The target was a polyketide cyclase/dehydrase from Helotiales.

Target sequence: MPQREPPPFRVVSTTHSHVSIAASPLTVLSTILDTNTWDTWNTFNRSARIYHRPDPIPPNSSPELSSLFAKSDFLVPGCKYTESVHPKGTDLSLPGPEKGKQLNNLEVTSIDEFQEKDGKKSYRIVWYVVDWSPWLMQSRRTHQFVEKDGVTEYDSWTEMGGLLAWVVRWMASGLFKKRFQEAFESLKVYLESKGNSDAGDVTGEAEELETR

Starting sequence of the 70-residue minibinder: DEDFDDFMDFDEFFRIERLFRELVKAIREAARGGDPEALAEIRRLLRKLIKLLAKIARRKARKEEEEEEE

A model of the two together, with the target as the first chain:
Amino acid sequence: MPQREPPPFRVVSTTHSHVSIAASPLTVLSTILDTNTWDTWNTFNRSARIYHRPDPIPPNSSPELSSLFAKSDFLVPGCKYTESVHPKGTDLSLPGPEKGKQLNNLEVTSIDEFQEKDGKKSYRIVWYVVDWSPWLMQSRRTHQFVEKDGVTEYDSWTEMGGLLAWVVRWMASGLFKKRFQEAFESLKVYLESKGNSDAGDVTGEAEELETR
Amino acid sequence: DEDFDDFMDFDEFFRIERLFRELVKAIREAARGGDPEALAEIRRLLRKLIKLLAKIARRKARKEEEEEEE
Repeated sequence: MPQREPPPFRVVSTTHSHVSIAASPLTVLSTILDTNTWDTWNTFNRSARIYHRPDPIPPNSSPELSSLFAKSDFLVPGCKYTESVHPKGTDLSLPGPEKGKQLNNLEVTSIDEFQEKDGKKSYRIVWYVVDWSPWLMQSRRTHQFVEKDGVTEYDSWTEMGGLLAWVVRWMASGLFKKRFQEAFESLKVYLESKGNSDAGDVTGEAEELETR
Repeated sequence: DEDFDDFMDFDEFFRIERLFRELVKAIREAARGGDPEALAEIRRLLRKLIKLLAKIARRKARKEEEEEEE
């Protein structure tokens, strides 16, 4: 996995979240790109809606990524989308988004495949929040999916800059980390139950390990 | 987490964000025309922002005192 390029702004605060998921990197990636799944696992951002999608989709040498990018509700490089923000989290057993949500607009700048030295493939997504003037707030989110010892190591960084990021660093440095970590743990549960169901034969469904 | 202290919630964060957005808009309007109403709006928004930040700062000071006693 190549080193990430520095963002095009001065970073004031970085939040890192991590989860290990018993599913392939491609499965984890495809779930995050599929905006229709977010209501099922994403406790912090219960919905996403693409409002601009490039046509034609930028070409990609990866057959796997090209297959994902052909799907109409999937995030692709260059797309712009709106996400709901649920500051207090949500109970996934309840239908749909709760009242009081905030909406953010984002732009996906890249989705890349890399080949690791062991021949396994890894993936990286980068997107930016585009709601603010750059001096007020800039935010870049990076997601990486690397297979190690039969599981996917999912790492995510939220890098923030601007005046508002100084407020976060001084008064609420853990605020975003808590919500993202909760959402990633929920993604783990969802995928481990779904992945076991998809990968197992007919006898394996009752033995899924998604519970906590 | 060792470096994470939270003295405001997301509702307060989004209020601060909205106040900054309104302030930027008012500054741009004032720069465009120098309208006295735009300047008054800037002052009003700054007062709201300072009041909110002071509230959070006082909360931070109280929590730090409680942490030392615990």

Every structure and effect described here came from computational prediction of the interface, not from measurement.

## Step 1: Phe10Met and Asp11Glu

Binding was evaluated for Phe10Met with Asp11Glu, and the pair was predicted to help. In the binder's first helix, Met10 took over the phenylalanine's contacts with target Phe44, Pro87, Leu175 and Phe176. Asp11 had only grazed target Lys88, whereas the longer Glu11 rested against target Pro87. A flexible methionine may have fitted the hydrophobic pocket better, but neither edit was tested alone. This variant became the reference, the best design so far and the base for further edits.

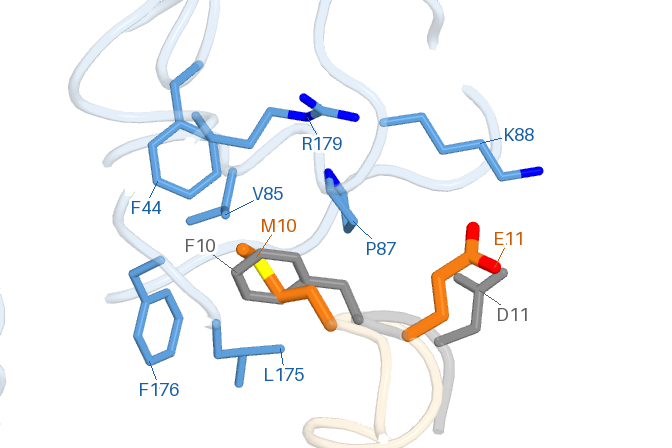
Phe10Met and Asp11Glu near target Phe44, Pro87, Lys88, Leu175 and Phe176, with old side chains gray, new ones orange and target residues blue. Each close-up shows one of several predicted models, with close polar atoms joined by dashes; only those that persist from model to model count as bonds in the text.

## Step 2: Phe14Leu and Phe20Leu

Versus the reference, the variant with Phe14Leu and Phe20Leu was predicted to be the weaker binder. Leu14 kept target Pro87 and Gln102 but lost Val85, while Leu20 kept target Leu136 and Leu164 but lost Leu163. Leucine preserved the hydrophobic character of these first-helix positions, yet apparently lacked the reach of the rings. Both phenylalanines stayed.

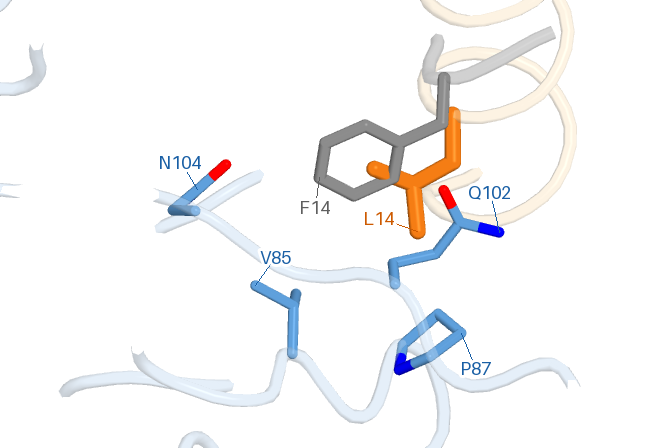
Phe14Leu beside target Val85, Pro87 and Gln102.

## Step 3: Met10Glu

With Met10Glu engineered into the binder, the target was expected to find it a far looser partner. Met10 had sat among target Phe44, Pro87, Leu175 and Phe176, but the glutamate variant could not be placed reliably and was discarded. The likely reason was the cost of stripping water from a charged group to bury it among nonpolar side chains.

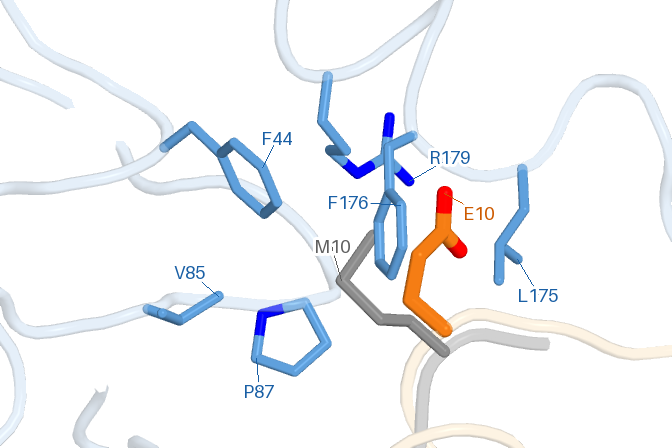
Met10Glu among target Phe44, Pro87, Leu175 and Phe176.

## Step 4: Asp6Pro

Relative to the reference, Asp6Pro made the modelled interaction much weaker. Asp6, early in the first helix, had hydrogen-bonded to the backbone of target Ser173, Gly174 and Leu175. Proline has no polar side chain to offer that loop and can also distort a helix, either of which might explain why no dependable binding geometry emerged. The edit was dropped.

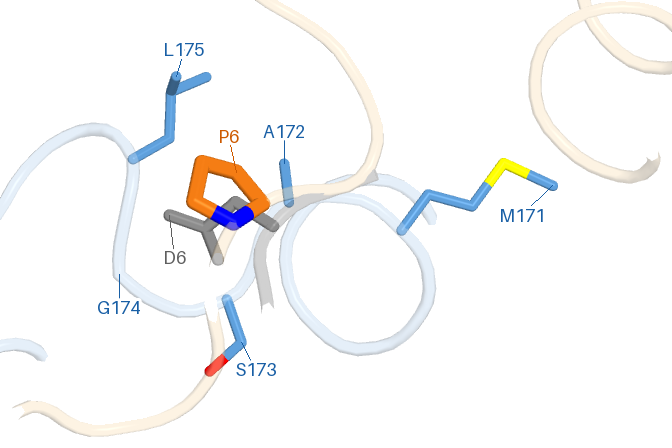
Asp6Pro beside target Ala172, Ser173, Gly174 and Leu175.

## Step 5: Asp1Glu, Asp9Glu and Leu53Ala

Asp1Glu, Asp9Glu and Leu53Ala were tried together, and predicted binding fell sharply. In the reference, binder Asp1 had no lasting contact, Asp9 brushed target Leu175, and Leu53 in the second helix brushed target Met171. These faint contacts did not explain why the variant's placement became uncertain, and the edits were set aside.

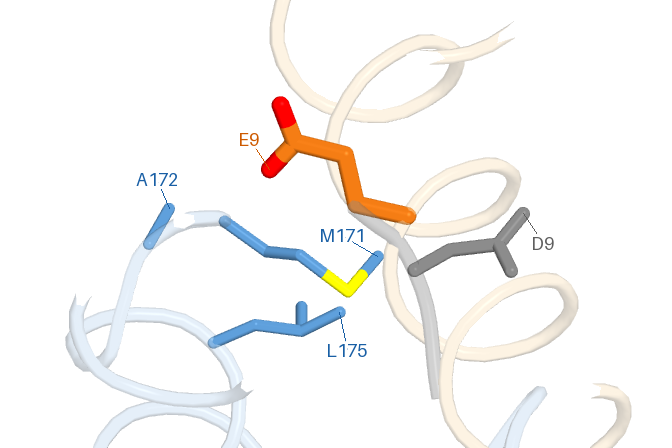
Asp9Glu near target Met171, Ala172 and Leu175.

## Step 6: Asp9Ala and Lys60Glu

According to the model, Asp9Ala with Lys60Glu greatly weakened the interface. Lys60, in the binder's second helix, had hydrogen-bonded to the backbone of target Trp170. Glu60 only skimmed target Met171, and Ala9 made similarly faint contacts. The binder shifted, loosening its Asp6 from target Ala172 and Gly174. Glutamate cannot replace lysine as a hydrogen-bond donor, a plausible cause, although Asp9Ala may have contributed. Neither edit was kept.

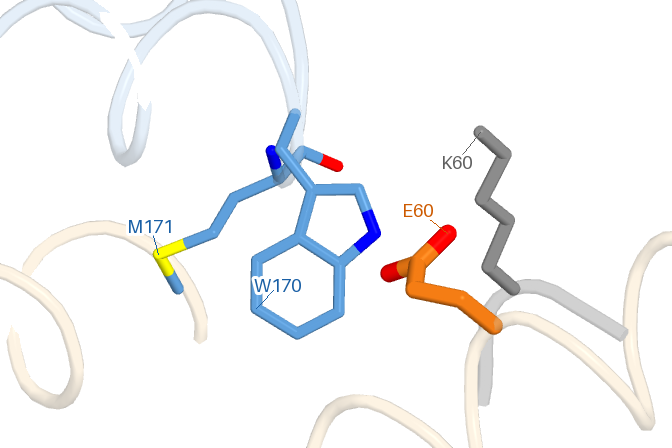
Lys60Glu beside target Trp170 and Met171.

## Step 7: Phe14Val and Glu17Leu

When evaluated together, Phe14Val and Glu17Leu hurt predicted binding. Val14 touched target Leu103 but gave up the ring's contacts with target Val85, Pro87 and Gln102. Leu17 lay against target Leu103, Trp132 and Leu164, without the hydrogen bond that Glu17 had made to that tryptophan. The new hydrophobic contacts apparently could not repay these losses, and the reference stood.

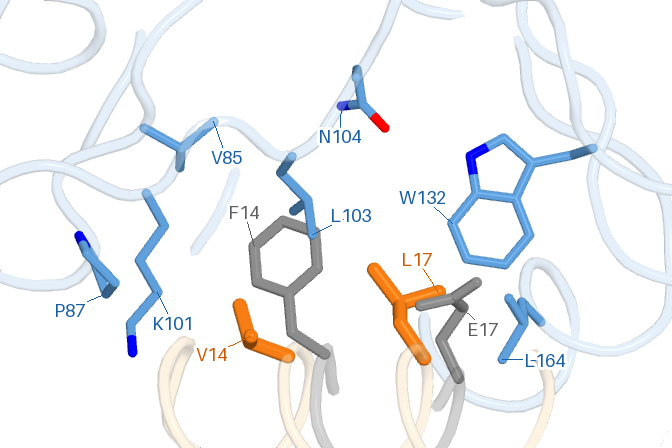
Phe14Val and Glu17Leu near target Val85, Pro87, Leu103, Trp132 and Leu164.

## Step 8: Val24Gly

Compared with the reference, the Val24Gly variant was computed to be the stronger binder. Val24, farther along the first helix, had leaned on target Trp135, while Gly24 made no persistent contact. The contacts did not explain this gain, especially as glycine usually destabilizes a helix. Val24Gly was carried into the new reference.

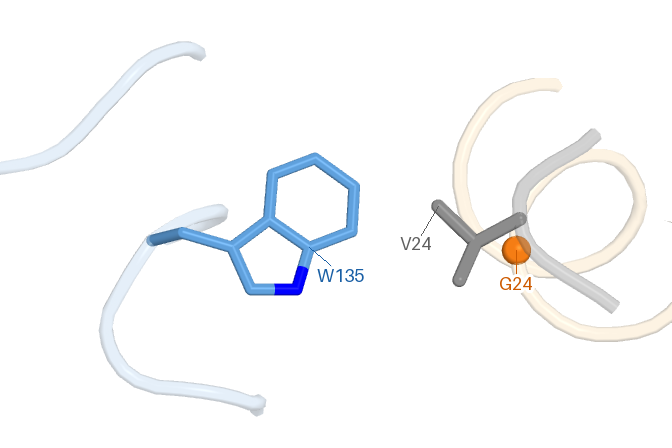
Val24Gly beside target Trp135.

## Step 9: Asp1Glu, Phe7Trp and Met8Leu

Building in Asp1Glu, Phe7Trp and Met8Leu gave the target a much looser predicted partner. Binder position 1 remained out of steady contact. Trp7 still touched target Met171 but lacked the backbone-to-backbone hydrogen bond that Phe7 had made with it. Leu8 kept target Met171 and Ala172 but lost the methionine's contacts with target Val167 and Val168. Either the bulkier ring or the shorter, branched leucine could have spoiled the fit, and all the edits were dropped.

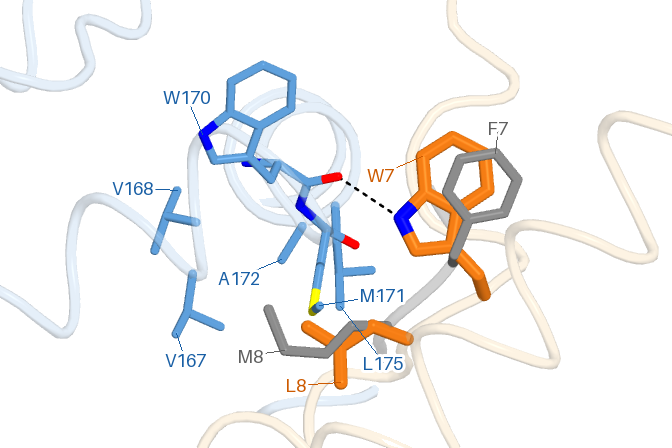
Phe7Trp and Met8Leu near target Val167, Val168, Met171 and Ala172.

## Step 10: Asp3Glu and Glu17Arg

Against the reference, Asp3Glu with Glu17Arg made the computed interaction stronger. Arg17 gave up the glutamate's hydrogen bond to target Trp132 but still lay against that residue and target Leu164. It also formed hydrogen bonds to target Asn104 and the backbone of target Leu103. Nearby, binder Phe20 gained contact with target Trp135, and binder Arg21 with target Trp132.

Arginine combines a long stem that can pack with a tip that donates hydrogen bonds. It was the likelier contributor, since binder position 3 had no stable contact before or after, but the edits were not separated. Both joined the reference.

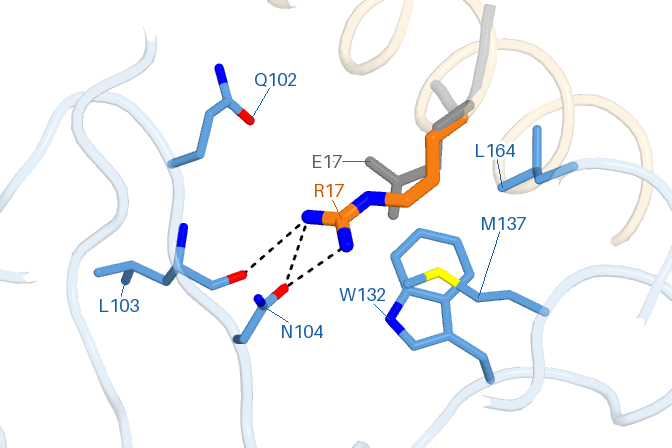
Glu17Arg among target Leu103, Asn104, Trp132 and Leu164.

## Step 11: Phe14Tyr and Arg59Lys

Phe14Tyr was tried with Arg59Lys, and modelled binding dropped steeply. Tyr14 touched target Val85, Pro87 and Gln102 as Phe14 had, and neither residue at binder position 59, in the second helix, engaged the target. Binder Phe20 lost target Trp135 while binder Glu11 settled against target Lys88. These modest changes did not account for so large a drop. The pair was discarded.

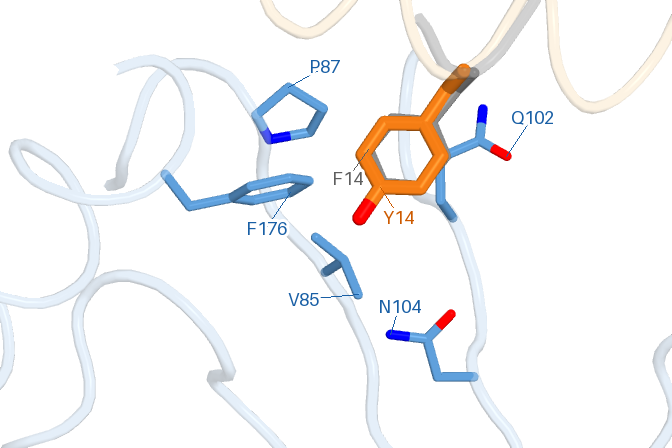
Phe14Tyr near target Val85, Pro87, Gln102 and Asn104.

## Step 12: Phe14Tyr

The model indicated that Phe14Tyr alone weakened the interface. Tyr14 retained the old contacts and added target Phe176, while binder Phe20 again lost target Trp135. Tyrosine differs from phenylalanine only by a hydroxyl, which may have been too polar or bulky for this largely hydrophobic site. The milder loss suggested that Arg59Lys had also played a part in the previous step. Phe14 stayed in the reference.

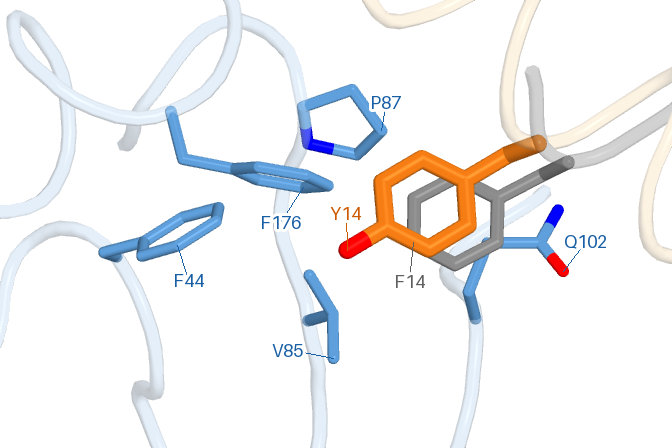
Phe14Tyr among target Phe44, Val85, Pro87, Gln102 and Phe176.

## Step 13: Asp1Trp, Glu11Pro and Arg17Phe

With Asp1Trp, Glu11Pro and Arg17Phe installed, the binder was expected to be a far looser partner. No trustworthy arrangement of the complex emerged, so only the old contacts offered clues. Binder Asp1 had been free, but Glu11 had touched target Pro87 and formed a salt bridge with target Lys88. Proline removed that charge and may have bent the first helix, while phenylalanine could not supply the side-chain hydrogen bonds of binder Arg17. None of the edits was retained.

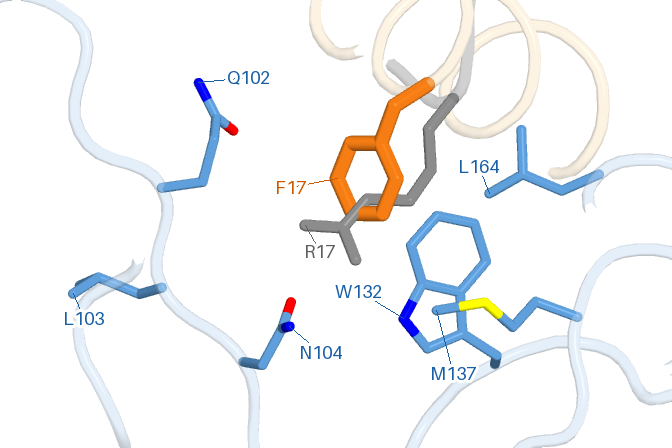
Arg17Phe near target Leu103, Asn104, Trp132 and Leu164.

## Step 14: Asp6Asn

On evaluation, Asp6Asn neither clearly helped nor hurt predicted binding. Asn6 still lay against target Ala172 and Gly174 and hydrogen-bonded to the latter's backbone, though the bonds to target Ser173 and Leu175 disappeared. A small polar side chain thus seemed sufficient here, even without a negative charge. The reference kept Asp6.

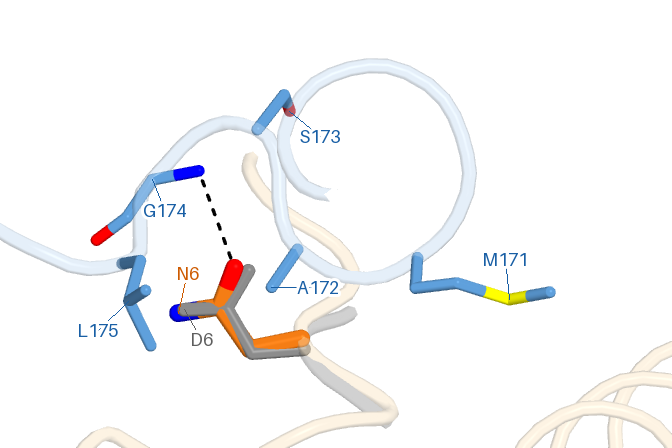
Asp6Asn beside target Ala172, Ser173, Gly174 and Leu175.

## Step 15: Arg21Met and Ala57Met

Next to the reference, the variant with Arg21Met and Ala57Met was the weaker predicted binder. Arg21 had rested on target Trp132, whereas Met21 touched target Leu136 instead. In the second helix, Met57 pressed against target Met171, which the alanine had scarcely reached. Losing the tryptophan contact may have outweighed these gains, although the effects could not be separated. Both edits were dropped.

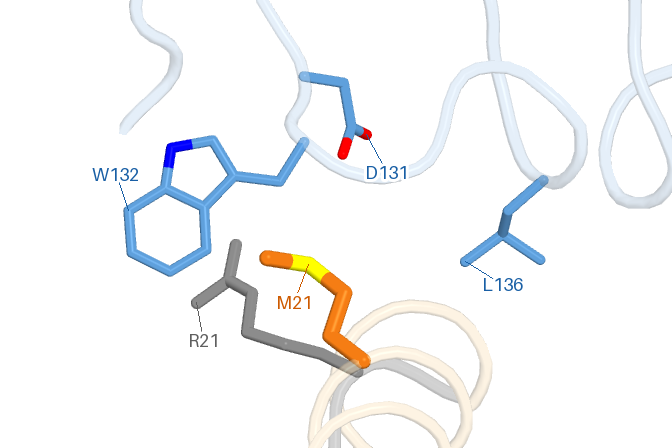
Arg21Met near target Asp131, Trp132 and Leu136.

## Step 16: Phe7Ala

Relative to the reference, Phe7Ala left the modelled interaction about as strong as before. Binder position 7 held target Met171 through a hydrogen bond between backbones, which alanine preserved. That probably explained why the ring was dispensable in this arrangement. With no clear gain, the edit was not adopted.

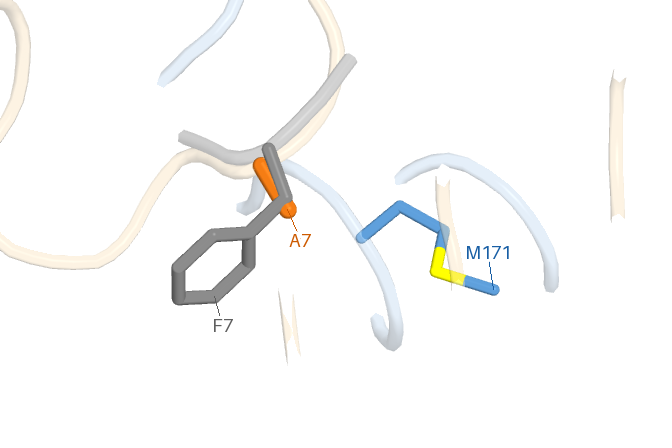
Phe7Ala beside target Met171.

## Step 17: Asp6Asn, Asp9Met and Arg21His

Asp6Asn, Asp9Met and Arg21His were tried together, and computed binding rose. Where Asp9 had hardly reached target Leu175, Met9 nestled against target Met171 and Ala172. Asn6 retained only the hydrogen bond to the backbone of target Leu175, and His21 maintained the contact with target Trp132.

The binder also shifted. Its Phe4 left target Gly174 and Lys177, and its Phe7 lost the backbone bond to target Met171. Its Glu3 gained salt bridges with target Lys178 and Arg179, though it also approached the like-charged target Asp91. Since Asp6Asn alone had changed little, hydrophobic packing by Met9 was a plausible but unproven source of the gain. All three edits entered the reference.

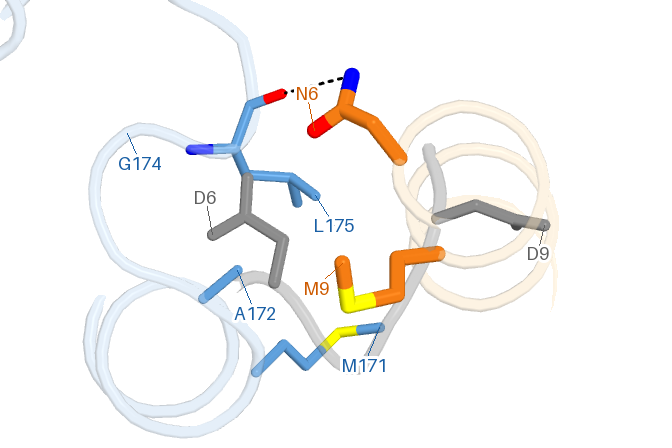
Asp6Asn and Asp9Met near target Met171, Ala172, Gly174 and Leu175, with the old binder laid onto the new pose.

## Step 18: Leu53Ala and Ala57Val

In the model, Leu53Ala with Ala57Val severely weakened the interface. Leu53 had rested on target Trp170 and Ala57 had grazed it, but neither replacement held a contact. The binder moved, and its Glu3 lost the salt bridge to target Arg179. Shortening the leucine may have removed a support for the second helix, although valine, which favors helices less than alanine does, may have contributed too. The reference was unchanged.

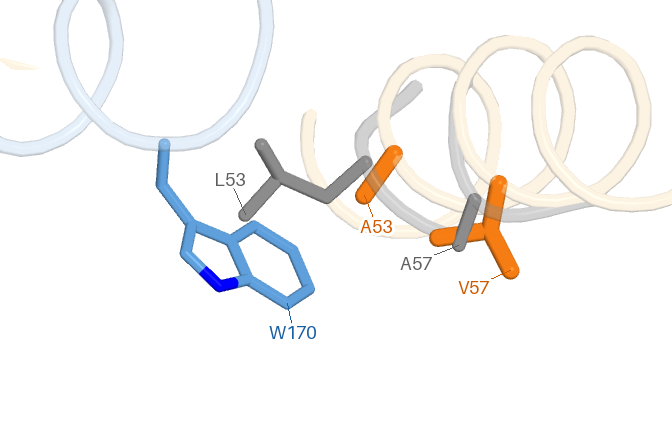
Leu53Ala and Ala57Val near target Trp170.

## The final design and the target's preferences

The best design came from step 17 and was predicted to bind far better than the start, with a confidently modelled interface. It carried Asp3Glu, Asp6Asn, Asp9Met, Phe10Met, Asp11Glu, Glu17Arg, Arg21His and Val24Gly.

Final sequence: DEEFDNFMMMEEFFRIRRLFHELGKAIREAARGGDPEALAEIRRLLRKLIKLLAKIARRKARKEEEEEEE

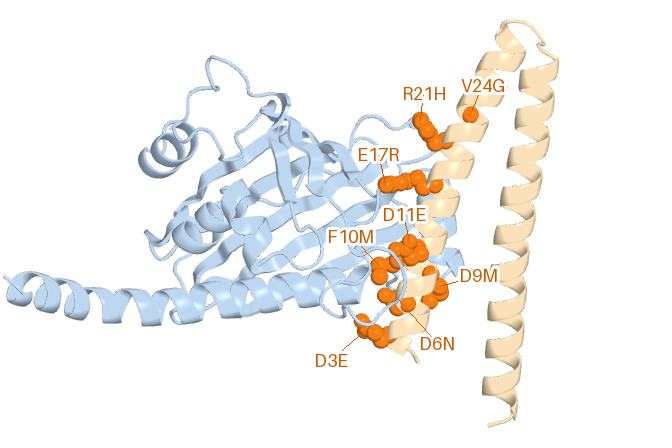
The final complex, with the target pale blue, the binder pale orange and side chains that differ from the start as orange spheres.

The predictions favored a hydrophobic face on the binder's first helix. Met10 occupied the pocket around target Phe44 and Phe176, Phe14 covered target Val85 and Pro87, and Met9 and Phe20 extended the patch. Binder Phe13 also packed broadly, though it was never varied.

Around that face, the favored binder had a small polar residue at position 6 for the target's loop backbone, arginine at 17 for target Leu103 and Asn104, and arginine or histidine at 21 against target Trp132. Its glutamate at 3 paired with target Lys178 and Arg179. On the second helix, Leu53, Ile56 and Lys60 gathered around target Trp170.

The predictions argued directly against glutamate at binder position 10, proline at 6 and tyrosine at 14, and preferred glycine to valine at 24 for no evident reason. Less certainly, because the edits came in groups, they disfavored smaller side chains at 14, 20 and 53, nonpolar ones at 17, proline at 11 and a reversed charge at 60.